User: The target is Escherichia coli large ribosomal subunit protein bL25: MFTINAEVRKEQGKGASRRLRAANKFPAIIYGGKEAPLAIELDHDKVMNMQAKAEFYSEVLTIVVDGKEIKVKAQDVQRHPYKPKLQHIDFVRA

The starting minibinder is: WRPLLRRIGRRMARSDDDYYPPLFARMLGRWERLAADPGNAREALDLARDMYMFYQQWLSLERARQ

Predicted complex (target, then binder):
Amino acid sequence: MFTINAEVRKEQGKGASRRLRAANKFPAIIYGGKEAPLAIELDHDKVMNMQAKAEFYSEVLTIVVDGKEIKVKAQDVQRHPYKPKLQHIDFVRA
Amino acid sequence: WRPLLRRIGRRMARSDDDYYPPLFARMLGRWERLAADPGNAREALDLARDMYMFYQQWLSLERARQ
């Protein structure tokens, strides 16, 4: 069972993702289902520790954002090509 | 949806933006897998709507840069 705390992204556009990663966070997206897509930002080290377990990619996860719980599955992950860092995660509502 | 989404994907792929075009391409791949199975028609439709919303956001951000 994984619960991920997230914040709605405060800044978007070109360069915003690089600034997030410089602050030890990274961007993610929640989409699918009947609600509009939601762009979020996540704490890098916390999520890296969770995703080290294979169950992160097979189980339904809970994302907490703005006091709401959203059930999702990790659909795809984008990693740094040469460093052990997460670049982005695509979550799909479950 | 397929002709429209594929045209959008090609247009976005010409951009030097490193966030929205790759994201759209991943969504398109998923959409094509869903659309290949009639049992996923509703989910494919919902995804196409999300993809179009992302395209509109990308256009807005590109216009703001110019």

Reply: Every structure and outcome discussed here is computed, not measured.

User: What does D50S do?

Reply: The binder's D50, in helix 3, hydrogen-bonds to the target's G32 backbone and touches P37. The variant comes out far ahead in the prediction and becomes the reference. Serine keeps the bond and rests against G32, while binder M53 gains target E35. The smaller residue may fit this particular arrangement better.

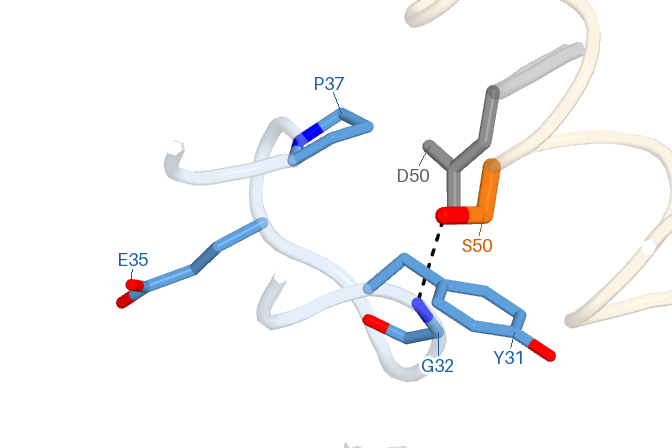
D50S beside target Y31, G32, E35 and P37, with the old side chain gray, the new one orange and target residues blue. Here and below, any dashes link polar atoms that lie close in one sampled model; some don't hold up in repeat predictions, and the text doesn't count them.

User: And L23T+F54L?

Reply: L23, in helix 2, contacts target I29 and H88; F54, in helix 3, contacts target P37. The pair is predicted to be deleterious. L54 keeps P37, but T23 retains only I29, so threonine may cover that patch less well.

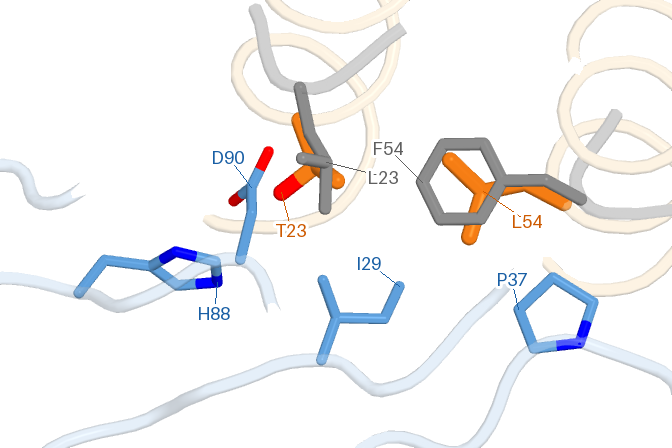
L23T+F54L with target I29, P37 and H88.

User: What about Y19M+R42E?

Reply: The binder's loop residue Y19 lies against target P27 and H88, hydrogen-bonding to the latter. R42 sits near the target's similarly charged K34. This variant greatly underperforms in silico and has no reliable placement. Losing the aromatic ring may outweigh any relief of repulsion.

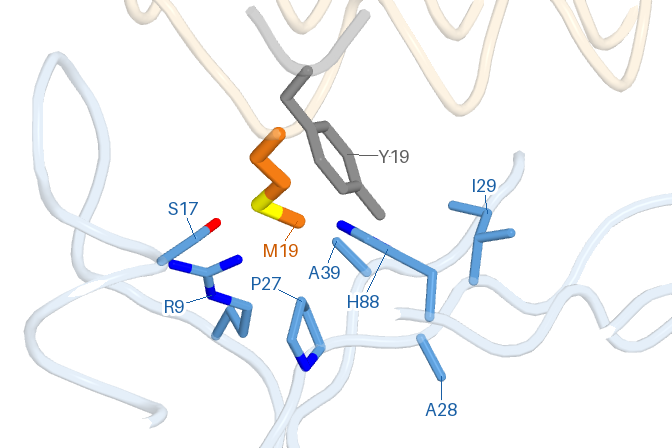
Y19M with target P27, I29 and H88.

User: How does D16Y+F54Y fare?

Reply: D16, in the loop, grazes target K14, and F54 meets target P37. The variant is a much poorer predicted binder. Y16 finds no stable partner, Y54 keeps P37, and binder Y19 loses target P27. A hydroxyl may be unwelcome beside proline, though either mutation could be responsible.

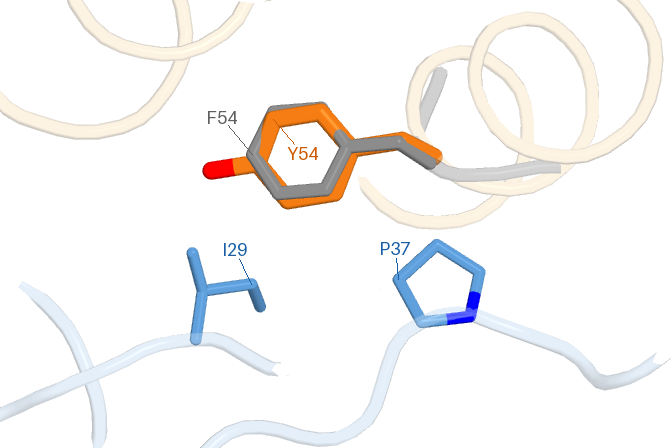
F54Y with target I29 and P37.

User: What happens with R26M+D46E?

Reply: R26, in helix 2, forms a salt bridge with target D90 and a hydrogen bond with Q78; D46 pairs with target K34. The variant falls far behind in the prediction. M26 touches target Q78, H88, I89 and D90, but both salt bridges vanish and binder Y19 leaves H88. Nonpolar contact apparently cannot replace those interactions.

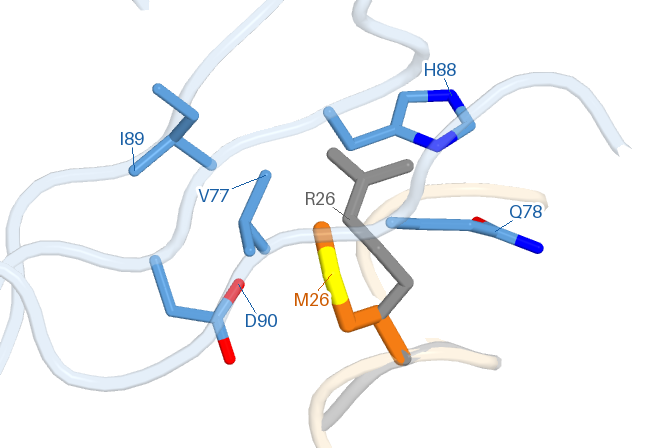
R26M with target Q78, H88 and D90, the old binder superimposed on the new pose.

User: And Y20V+Q57M?

Reply: Y20, in helix 2, brushes target Q12, while Q57, in helix 3, hydrogen-bonds to the target's P37 backbone. The pair is predicted to be strongly deleterious, leaving the binding mode uncertain. Methionine cannot donate that hydrogen bond, which may contribute.

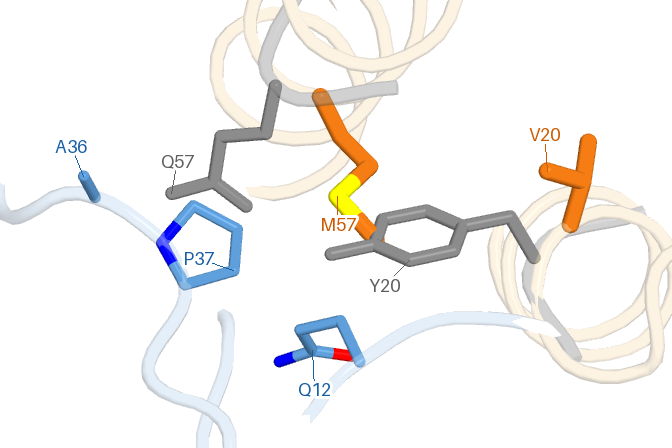
Y20V+Q57M overlaid on the reference pose, with target Q12, A36 and P37.

User: What about R30V+Q57L?

Reply: R30, in helix 2, hydrogen-bonds to target Q75 and touches V92; Q57 bonds to target P37. The variant underperforms badly in silico, with no dependable docking geometry. Both replacements lack hydrogen-bonding side chains, a plausible cause.

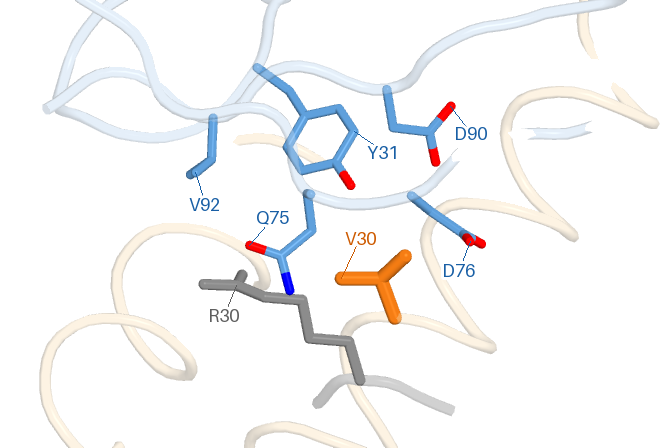
R30V with target Y31, Q75 and V92.

User: How does Y19F+Q57D compare?

Reply: Y19 engages target P27 and H88, and Q57 engages target P37. The result is a far poorer predicted binder. F19 lies against target R9, S17 and P27, D57 has no lasting contact, and binder S50 loses its bond to target G32. Aspartate cannot donate to a backbone carbonyl, which may loosen helix 3.

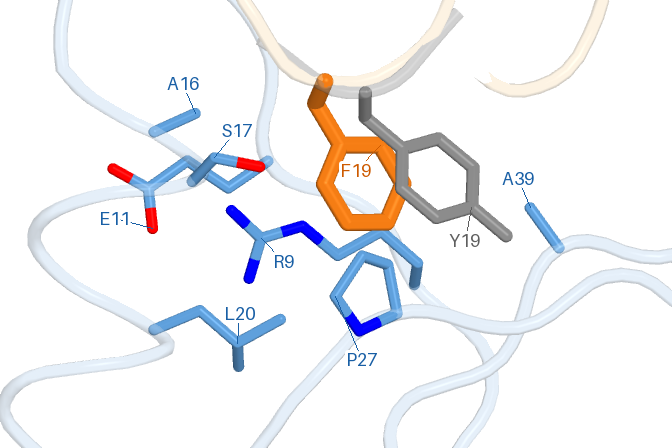
Y19F with target R9, S17 and P27, the old binder superimposed on the new pose.

User: What does F54W do alone?

Reply: F54 rests on target P37. The mutation is predicted to be highly deleterious. Tryptophan also reaches target I29, but binder L23 loses target H88 and binder M53 loses target E35. The larger ring probably displaces its neighbors.

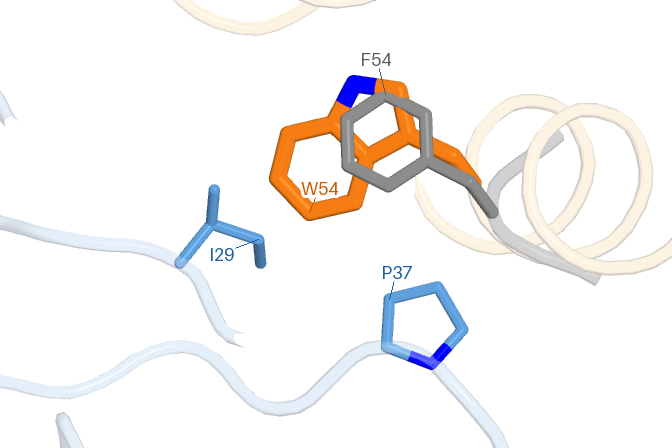
F54W with target I29 and P37.

User: And R30I+S50H?

Reply: R30 contacts target Q75 and V92, and S50 bonds to target G32. The variant comes out far behind in the prediction and cannot be placed with confidence. Isoleucine gives up hydrogen bonding, and histidine might crowd the target's loop.

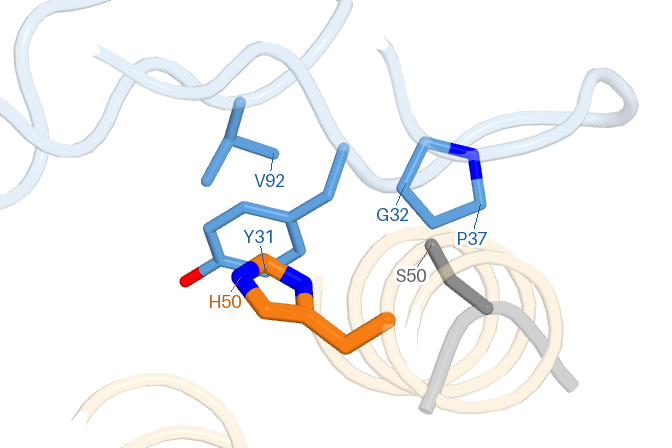
S50H overlaid on the reference pose, with target Y31, G32 and P37.

User: What about Y19F+L23V?

Reply: Y19 touches target P27 and bonds to H88; L23 touches target I29 and H88. This variant outperforms the reference in silico and replaces it. F19 nestles among target R9, P27, A28, I29, A39 and H88, while V23 keeps I29. Hydrogen bonds to target H88, Q75 and G32 disappear, though binder D18 gains one to target S17. Valine may give the ring room to settle, since Y19F fares poorly alongside L23 and D57.

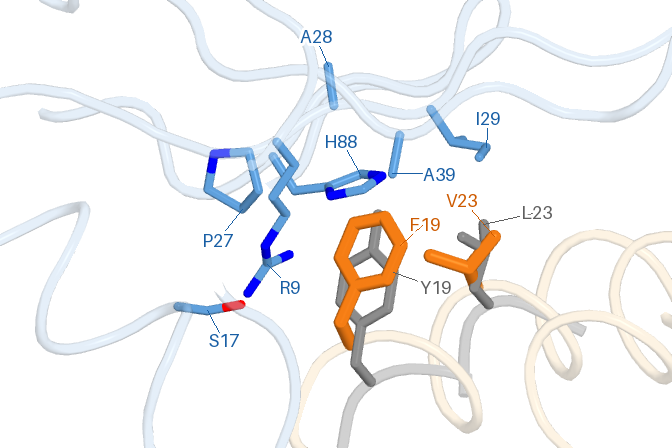
Y19F+L23V with target R9, P27, A28, I29, A39 and H88.

User: What happens with S50D+F54L?

Reply: S50 now only skims target Y31, G32, G33 and P37, while F54 contacts target I29 and P37. The pair is predicted to be beneficial and is carried into the reference. D50 restores the G32 backbone bond and touches Y31, L54 keeps both partners, and binder R30 bonds to Y31. Both residues also appear in lower-ranked designs, so their value seems to depend on their surroundings.

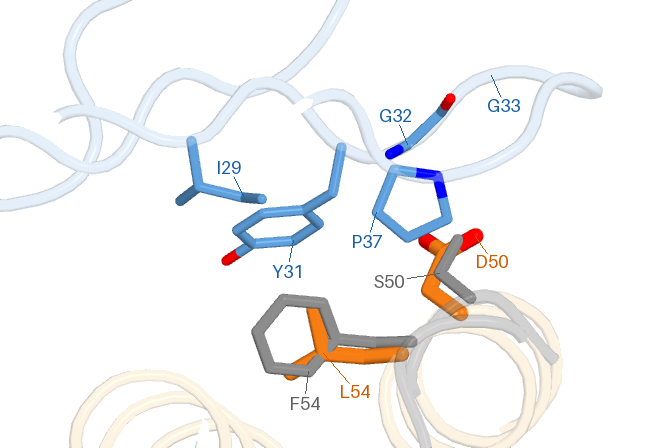
S50D+F54L with target I29, Y31, G32 and P37.

User: How does Y20S+R26H fare?

Reply: Y20 lightly contacts target Q12 and A39. R26 touches target Q78, bonds to H88 and pairs with D90. The variant is a much poorer predicted binder. S20 bonds to target R9 and H26 to target D76 and Q78, but the D90 bridge is gone, and binder F19 loses target A28, I29 and H88. Histidine probably lacks the necessary reach and charge.

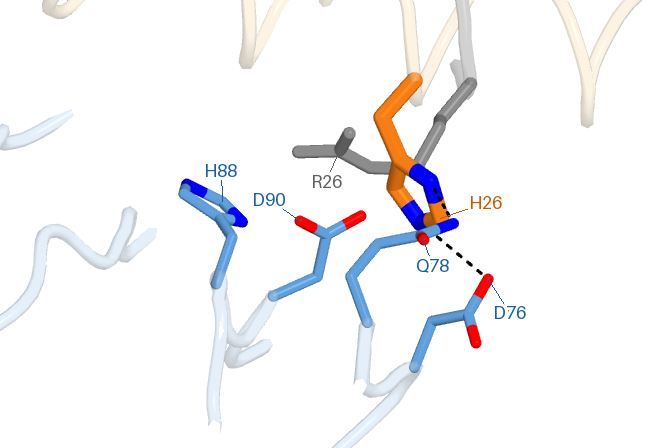
R26H with target D76, Q78, H88 and D90.

User: And D17K+R26L?

Reply: D17, in the loop, grazes target G13, and R26 bridges to target D90. The variant trails far behind in the prediction, without a trustworthy pose. Leucine cannot pair with D90, and lysine may be repelled by the target's basic residues around G13.

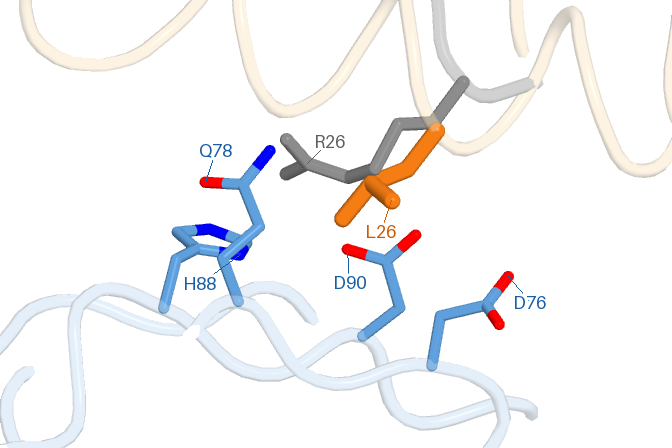
R26L with target Q78, H88 and D90.

User: What about R26Q+Q57R?

Reply: R26 engages target Q78, H88 and D90, and Q57 bonds to target P37. The pair is predicted to be severely deleterious, and the binder's position is unresolved. Lost charge at 26 or added bulk at 57 could explain it.

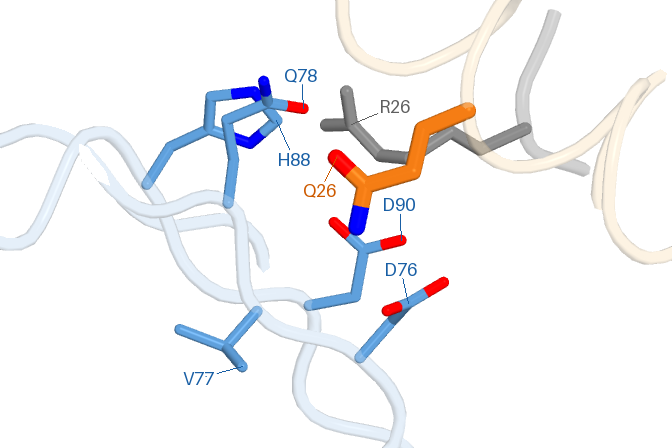
R26Q with target Q78, H88 and D90.

User: How does V23F+L61Q compare?

Reply: V23 sits on target I29, and L61, in helix 3, on target Q12. The variant greatly underperforms in silico. F23 adds target H88, but Q61 hardly reaches Q12, binder F19 loses target A28, and binder D50 loses target Y31. Crowding near F19 is one possible cause.

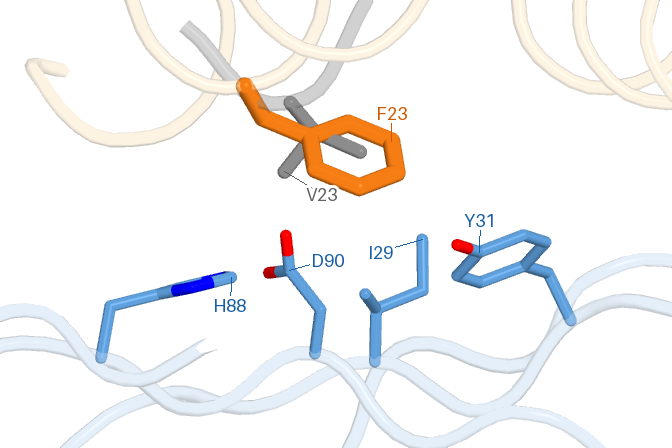
V23F with target I29, Y31 and H88.

User: Which design ranks highest overall?

Reply: The starting design with Y19F+L23V+F54L, position 50 having returned to aspartate. It is a far better predicted binder than the start, with a confidently modelled interface: WRPLLRRIGRRMARSDDDFYPPVFARMLGRWERLAADPGNAREALDLARDMYMLYQQWLSLERARQ

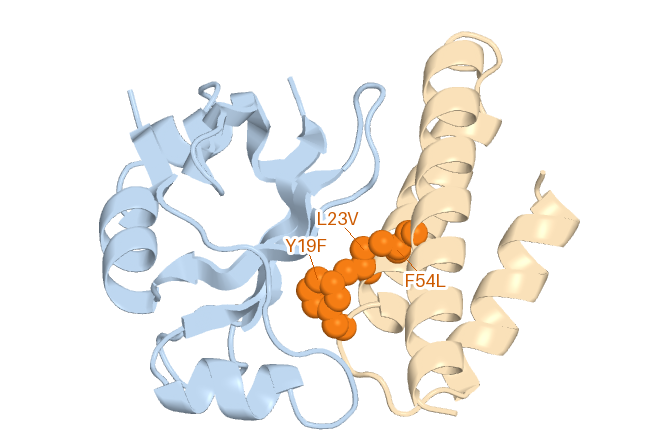
The final complex, target pale blue and binder pale orange, with Y19F+L23V+F54L as orange spheres.

User: What does this target want from a binder?

Reply: The predictions favor a closely fitted nonpolar center: phenylalanine at binder position 19 against target P27, A28 and I29, a small hydrophobic residue at 23, and leucine at 54 over target I29 and P37. Binder M27 and L47 cover target Y31.

Around that center, they favor specific polar partners: binder R26 for target D90 and H88, R30 for target Y31 and Q75, Q57 for the target's P37 backbone, and aspartate or serine at 50, depending on context, for its G32 backbone.

They disfavor tryptophan at 54, along with variants that enlarge 23, remove the ring at 19, or replace R26, R30 or Q57. Apart from the tryptophan, those warnings come from paired mutations, so each position's share remains an inference.